A tryptophan on a helix of the target, a cyclic nucleotide-binding domain-containing protein from Alcanivoracaceae, is the landmark of this site. Histidines and charged residues accompany it, and a nearby loop offers valine, phenylalanine and tyrosine. The binder is a 68-residue minibinder that meets this surface with its first and third helices and adjoining loops. All structures and outcomes here are computed rather than measured, and may be mistaken.

Target sequence: MEQANNNDFGQQRRRQLLAGVPFFNEINRDDQNEFSRLEQTTRLWVAASGESVIRAGEVDSTLYFLLRGQLEVLSENPQGAPLYYVSPGEVFGSLSMLLGTPRSATIKVTDNAREAVLASLDFNDFNDDGSAYSLATRLAFFHMIVHHIRWTLEVKRMQAPTHELVQSMRKLPVFYGEKNSPQELAALKAQAQGLAELLCRWNEEGQASTGALQLT

Starting binder sequence: MTREQRLLSIAKRLYYQFYYGGRDHPDPILDPLDDGGDPVPPPFLDDPEFVDALIKYVFRRAREELDQ

Predicted complex (target, then binder):
């Protein structure tokens, strides 16, 4: 896929596309200066019909958002139906971002879509102690990641409620401290890491399920 | 898309609507009110009992939406 530039999308169109993602919309609502910073570091991409955006086995830690089009997450069985679909506004690719592991599934633009438009972010811009982003923006980033991975695990739990790792999910730490604090940020980072590690362990134990090896 | 895939898609949307505000169908358990009818803060959102209740809620609502 190819990176979009100002010749592909003007500033207003880029903002309209990003507003469809809850994370970007939340920042734009809450702090215009932070949104301007976020907008400047966000890269946009265009992928053709049927093009793979993520390939299983590749080392790529980029976090993506679908802005327009539709993606499908492919099973290992080439004859099988897609595991599920990625719709505009959704985040994906967070497991490889958090753990540095190879991509666990292939994700491609559906054949009936003319194209897909994506956004990408650099994890280190939010994770590093020297981040230029505010505490509120960093909290919003890690909240999004935690919610996304937790959704994936909760779907797996519903599909396999007797799985041995179900009890491990219930033992993840709960944050009881002050909201909107550096302590909450540290807790969210730990939760994101713990959830990602559980999902990785679940996938390695070979239990097939929707989205098991890839986030939507 | 299969019925299961459609169900998951709807439930996922409802799950994210809970966290980002925008639900069309408030729930008295997940959106508690005080005696004056004003919103109260939700419980600890990372508490496993609360997460379980939320997952059950979004799938119940998704099934209702799918069957309409």
């Amino acid at each position: 896929m190819e990176q979009a530039n100002n010749n592909d999308f003007g500033q207003q169109r880029r903002r309209q596309l990003l507003a469809g993602v809850p994370f970007f919309n939340e920042i734009n609502r809450d702090d215009q200066n932070e949104f301007s910073r976020l907008e400047q570091t966000t890269r946009l991409w265009v992928a053709a019909s049927g093009e793979s955006v993520i390939r299983a086995g590749e080392v790529d830690s980029t976090l993506y958002f679908l802005l327009r089009g539709q993606l499908e997450v492919l099973s290992e069985n080439p004859q099988g139906a897609p595991l599920y679909y990625v719709s505009p506004g959704e985040v994906f690719g967070s497991l490889s971002m958090l753990l540095g592991t190879p991509r666990s599934a292939t994700i491609k633009v559906t054949d009936n879509a003319r194209e897909a438009v994506l956004a990408s972010l650099d994890f280190n811009d939010f994770n590093d102690d020297g981040s230029a982003y505010s505490l509120a923006t960093r909290l919003a980033f890690f909240h999004m990641i935690v919610h996304h991975i937790r959704w994936t695990l909760e779907v797996k739990r519903m599909q396999a409620p007797t799985h041995e790792l179900v009890q491990s999910m219930r033992k993840l730490p709960v944050f009881y401290g002050e909201k909107n604090s550096p302590q909450e940020l540290a807790a969210l980072k730990a939760q994101a890491q713990g959830l990602a590690e559980l999902l990785c362990r679940w996938n390695e134990e070979g239990q097939a399920s929707t989205g098991a090896l890839q986030l939507t | 898309m299969t019925r299961e895939q459609r169900l998951l898609s709807i439930a996922k949307r409802l799950y994210y609507q809970f966290y980002y505000g925008g639900r069309d169908h408030p729930d008295p358990i997940l959106d508690p009110l005080d005696d004056g009818g004003d919103p109260v803060p939700p419980p600890f959102l990372d508490d496993p009992e609360f997460v379980d209740a939320l997952i059950k809620y979004v799938f119940r609502r998704a099934r209702e939406e799918l069957d309409q």

Each trial changes the parent, meaning the best binder so far.

Does Leu8Ala compromise recognition of the target?

Prediction: Yes, recognition is compromised. In the binder's first helix, Leu8 rests against target Val155. Alanine gives up that contact and only grazes target Trp151, and the hydrogen bond from binder Glu4 to target Gln159 disappears. The position seems to need leucine's nonpolar reach.

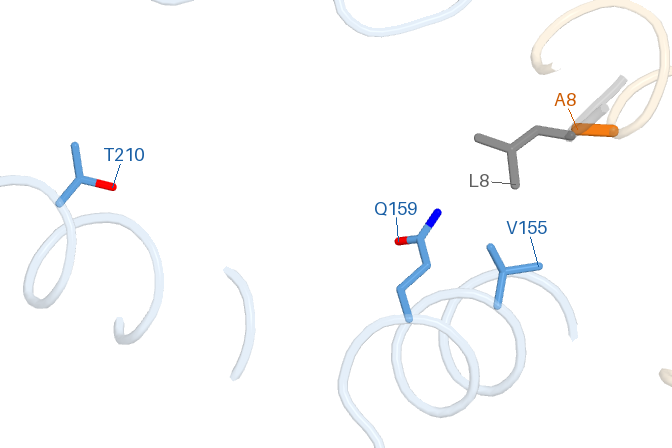
Leu8Ala, with the old side chain gray, the new one orange, and target Val155 and Gln159 blue. Throughout, dashed lines are the polar contacts of just the one model drawn; some don't hold up in repeat predictions, and the text doesn't count them.

Might the Tyr15His variant be expected to bind more poorly?

Prediction: Yes, poorer binding is expected. Tyr15, in the binder's first helix, lies against target His147 and Trp151 and hydrogen-bonds to the His147 backbone. The shorter histidine keeps the tryptophan contact but bonds to the His147 side chain instead. Binder Tyr16 and Asp46 also lose hydrogen bonds, which may add to the cost.

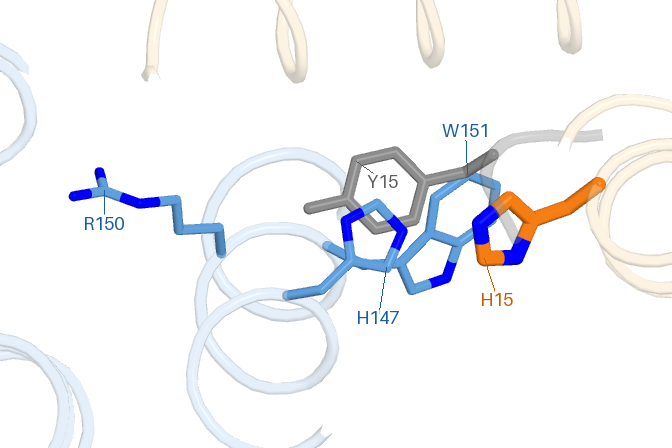
Tyr15His beside target His147, Arg150 and Trp151.

Claim: the Phe44Ala variant and the parent bind about equally. True or false?

Prediction: True, they should bind about equally, and the parent stays. Phe44, in a binder loop, leans on target Phe175 and Tyr176, whereas alanine merely brushes that target loop. These aromatic contacts apparently contribute little.

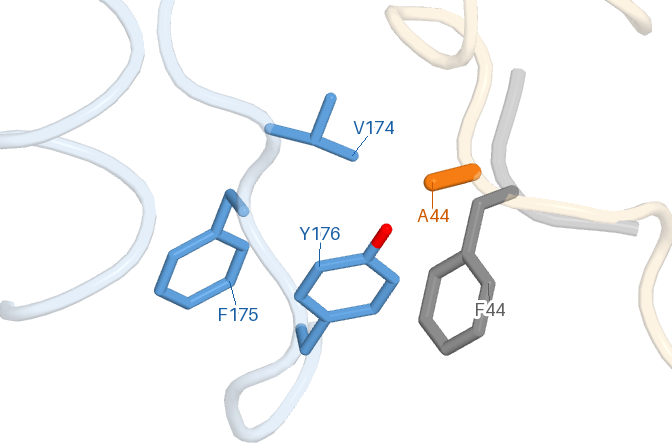
Phe44Ala beside target Val174, Phe175 and Tyr176.

Do Asp46Leu and Ile55Ser together compromise recognition?

Prediction: Yes, severely, and the binder cannot be placed reliably. In the parent, loop residue Asp46 hydrogen-bonds to target Gln191 and the Phe175 backbone, while Ile55 in the third helix meets target Trp151 and Glu154. Leucine's side chain cannot make those bonds, and serine offers little nonpolar surface; either could be responsible.

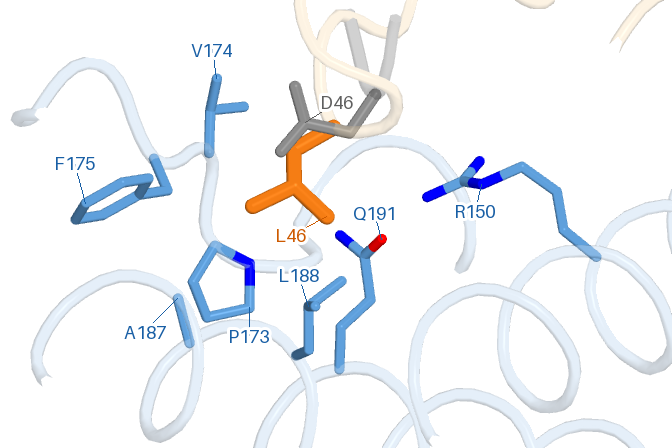
Asp46Leu among target Val174, Phe175 and Gln191.

Might a variant with Met1Leu and Lys12Ile bind more poorly?

Prediction: Yes, far poorer binding is expected, with no trustworthy arrangement of the complex. The parent's terminal Met1 touches target Tyr85, and its first-helix Lys12 lies along target Trp151 while forming a salt bridge with target Glu90. Losing that charge pair is a plausible cause, though neither change is tested alone.

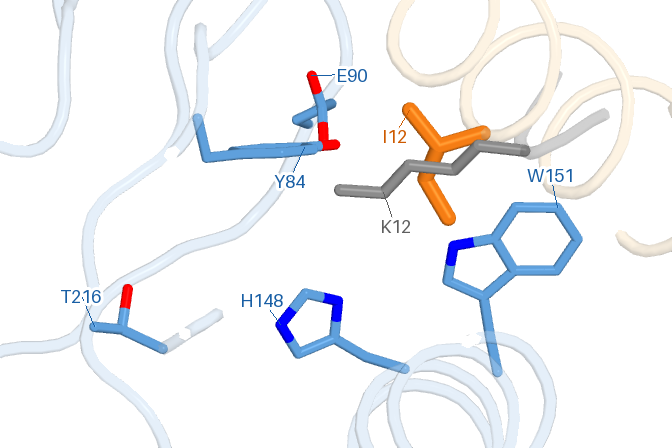
Lys12Ile near target Glu90, His148 and Trp151.

Claim: the Ile55Tyr variant and the parent bind about equally. True or false?

Prediction: False; the variant should bind much worse. Tyrosine keeps isoleucine's contacts with target Trp151 and Glu154 and adds a hydrogen bond to the Trp151 backbone, so local contacts do not explain the drop. Binder Phe44 trades target Tyr176 for His143, suggesting that the bulky ring shifts the binder.

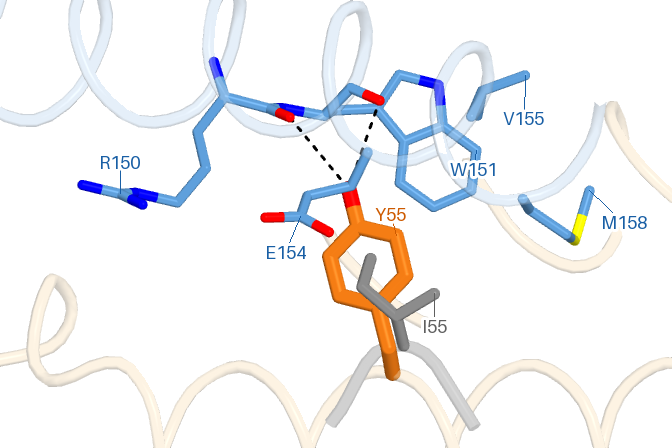
Ile55Tyr facing target Trp151, Glu154 and Met158.

Does Ala11Leu compromise recognition of the target?

Prediction: Yes, greatly, and no dependable binding geometry emerges. Ala11, in the binder's first helix, sits directly against target Trp151. There is probably room for a methyl group but not for leucine's branched chain.

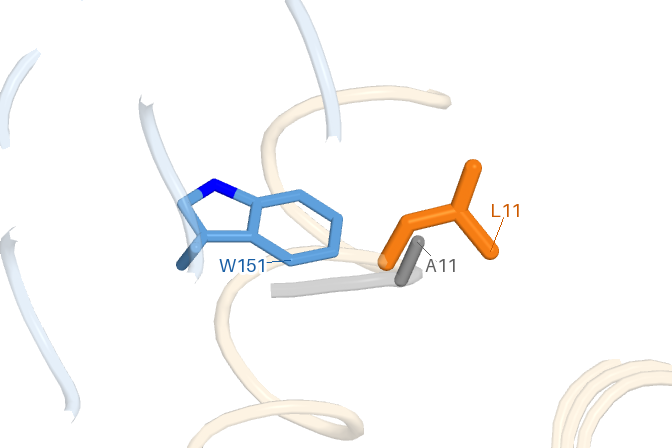
Ala11Leu next to target Trp151.

Might Ala11Ser with Glu49Arg be expected to weaken binding?

Prediction: Yes, binding should be weaker. Serine still touches target Trp151, but brings a polar group to its ring. In the binder's third helix, arginine forfeits Glu49's salt bridge to target Arg170 and finds no steady partner. Binder Tyr15 also loses its bond to the target backbone, and these effects cannot be separated.

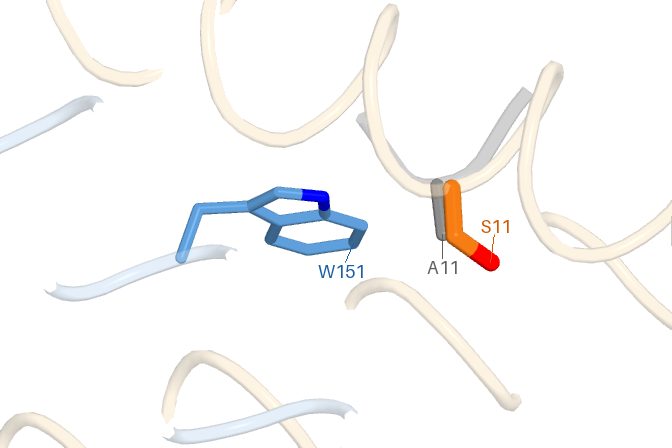
Ala11Ser next to target Trp151.

Claim: a variant with Tyr15Phe and Val51Ile binds about as well as the parent. True or false?

Prediction: False; it should bind far worse. Phenylalanine stays against target His147 and Trp151 but lacks the hydroxyl that bonds to the target backbone. In the binder's third helix, isoleucine meets target Arg150 and Glu154 as valine does, though its extra bulk may compound the loss.

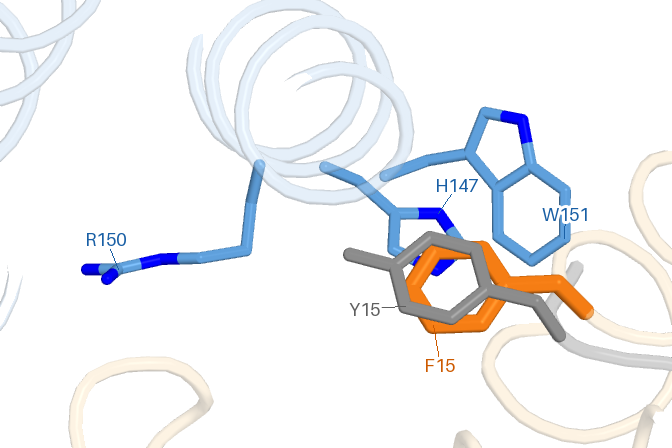
Tyr15Phe beside target His147, Arg150 and Trp151.

Do Tyr19Gln and Phe59Tyr together compromise recognition?

Prediction: Yes, recognition suffers. In the binder's first helix, glutamine loses Tyr19's contact with target His147. In its third, Tyr59 preserves phenylalanine's contacts with target Trp151 and Met158. The missing ring is the more visible suspect, but the added hydroxyl may also matter.

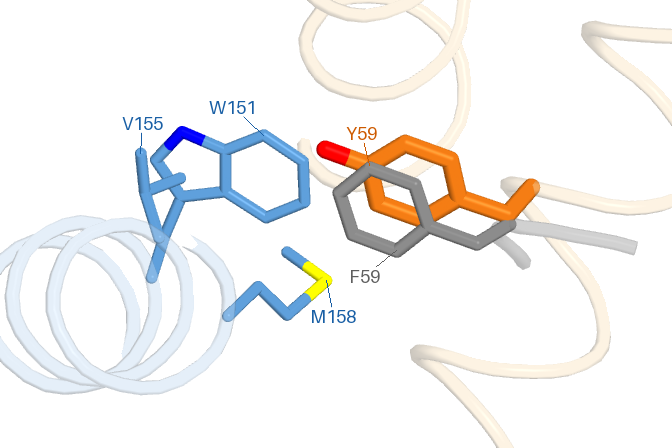
Phe59Tyr facing target Trp151, Val155 and Met158.

Might a variant with Leu14Tyr and Ile55Met bind more poorly?

Prediction: No; it should bind better, and it becomes the parent. Position 14, in the binder's first helix, has no lasting target contact before or after. Met55 retains target Trp151 and Glu154 and also reaches Met158. A flexible, unbranched chain may fit here where a rigid tyrosine does not, although the credit belongs to the pair.

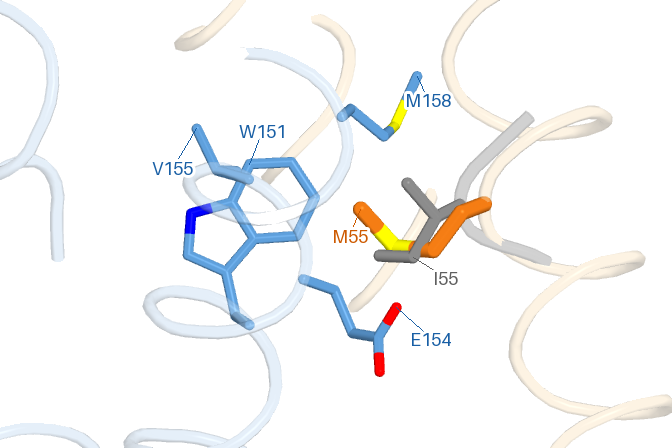
Ile55Met facing target Trp151, Glu154 and Met158.

Claim: a variant with Tyr15Phe and Phe59Leu binds about as well as the parent. True or false?

Prediction: False; worse binding is expected. Binder position 15 loses its hydroxyl's bond, although its backbone now bonds to target His147. Leu59 keeps target Met158 but loses Trp151, and binder Met55 parts from Met158. Thinner packing around the tryptophan may contribute.

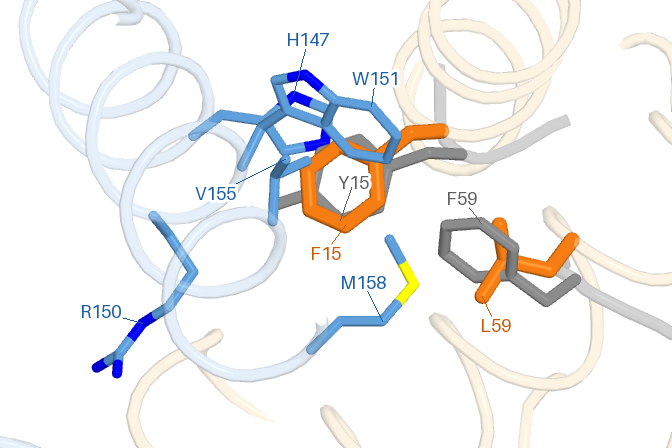
Tyr15Phe and Phe59Leu with target His147, Trp151 and Met158.

Does Asp47Glu compromise recognition of the target?

Prediction: No, recognition improves, and this variant becomes the parent. Asp47, in a binder loop, scarcely reaches target Val174. Glutamate settles against Val174 and Tyr176 and hydrogen-bonds to the latter. Its extra methylene seems to supply the needed reach, outweighing the contacts binder Phe44 loses with target Phe175 and Lys179.

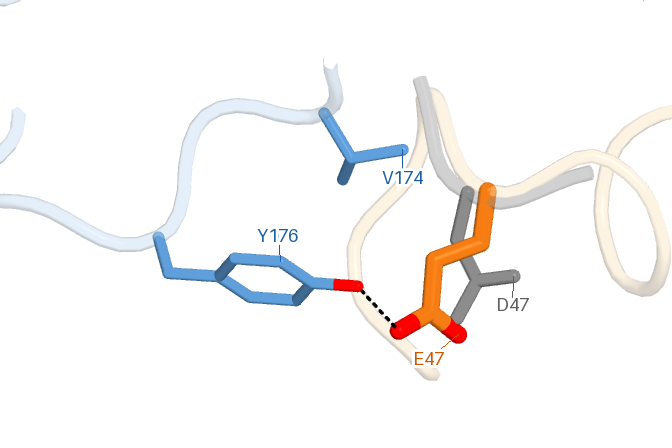
Asp47Glu beside target Val174 and Tyr176.

Might Tyr15Met with Val51Lys be expected to weaken binding?

Prediction: Yes, binding should be far weaker, and the binder's placement becomes uncertain. Methionine lacks the ring and hydroxyl that Tyr15 presents to target His147. Lysine puts a long, positive chain where valine meets target Arg150 and Glu154, perhaps causing crowding or repulsion from the arginine. Either change could dominate.

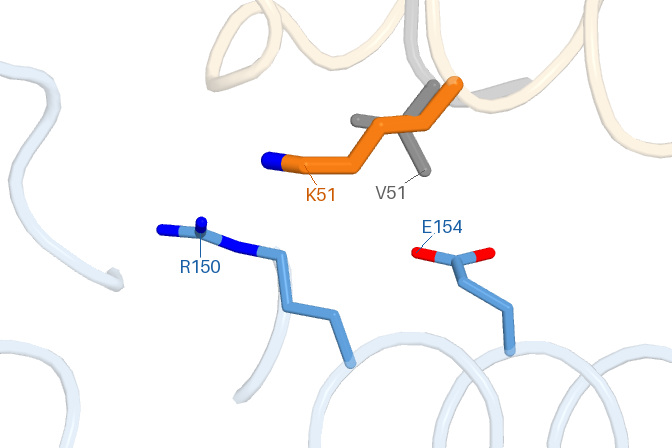
Val51Lys near target Arg150 and Glu154.

Claim: a variant with Tyr15Phe alone and the parent bind about equally. True or false?

Prediction: False; the variant should bind worse. The ring still contacts target His147 and Trp151, but the hydrogen bond to the His147 backbone is gone. This trial isolates the hydroxyl and suggests that its bond matters.

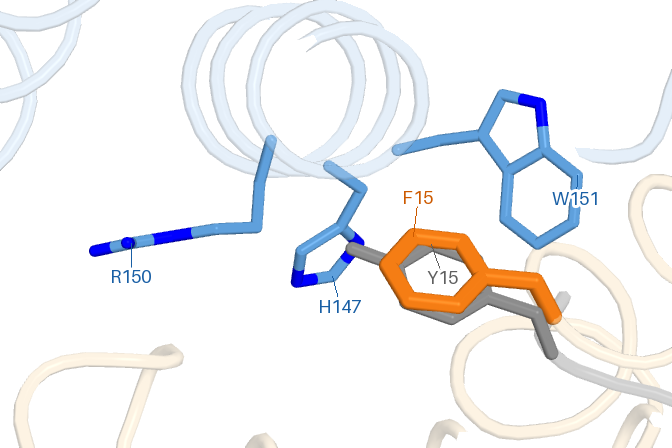
Tyr15Phe with target His147, Arg150 and Trp151.

Does Tyr16Thr compromise recognition of the target?

Prediction: No, recognition is essentially unaffected, and the parent is kept. Tyr16, in the parent's first helix, hydrogen-bonds to the backbone of target His148, while threonine touches target Pro22 instead. Binder Gln5 gains a bond to the backbone of target Pro82, so gains may offset the loss.

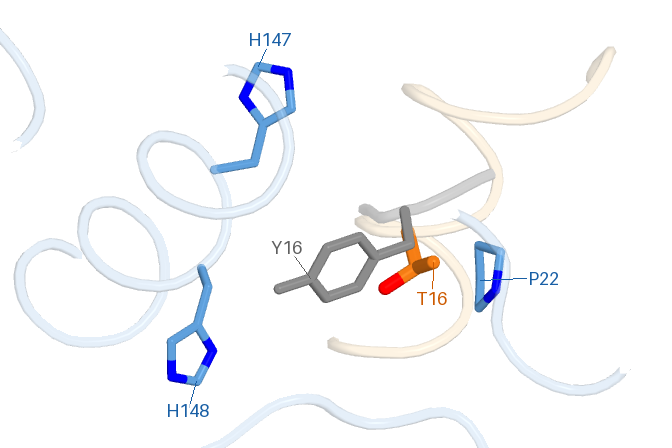
Tyr16Thr near target Pro22, His147 and His148.

Might the Gln5Ser variant be expected to bind more poorly?

Prediction: No; binding should be similar, and the parent stays. Early in the binder's first helix, Gln5 only skims target Pro82 and Tyr85. Serine makes no steady contact, and binder Met1 leaves Tyr85, suggesting that this edge carries little weight.

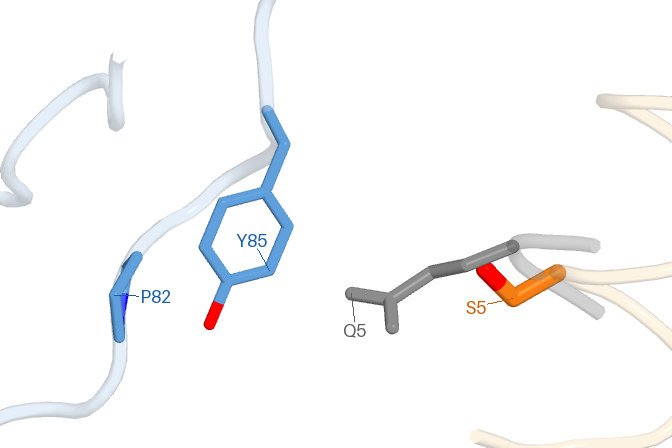
Gln5Ser near target Pro82 and Tyr85.

The best design overall carries Leu14Tyr, Asp47Glu and Ile55Met. It is predicted to bind better than the starting binder, with a confidently modelled interface.

Final binder sequence: MTREQRLLSIAKRYYYQFYYGGRDHPDPILDPLDDGGDPVPPPFLDEPEFVDALMKYVFRRAREELDQ

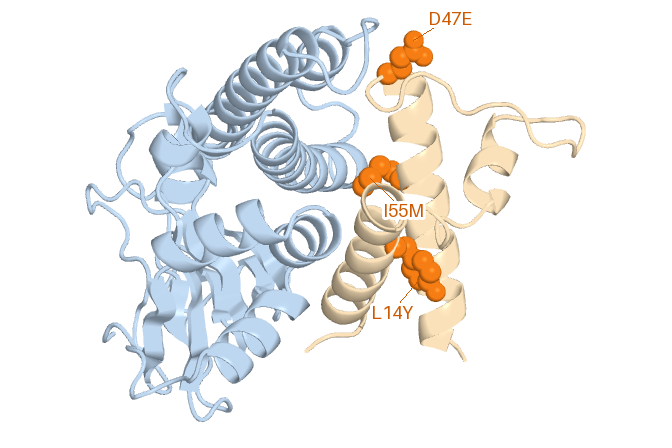
The final complex, with the target pale blue, the binder pale orange and the changed side chains as orange spheres.

The predictions favor a binder that closely surrounds target Trp151 and its helix: a small alanine at binder position 11, leucine at 8, flexible methionine at 55 and tyrosine at 15, with both ring and hydroxyl. Toward the target's loop, they favor glutamate at 47, long enough to bond to target Tyr176. Paired changes, which also supply the evidence for Met55, more tentatively support keeping the binder's Lys12 for its salt bridge, Asp46 for its hydrogen bonds, compact Val51, and aromatic Tyr19 and Phe59.

Binder positions 5, 16 and 44 each tolerate the smaller residue tried. The predictions disfavor leucine's bulk at 11, tyrosine at 55, shortening Leu8 and replacing Tyr15, even with phenylalanine.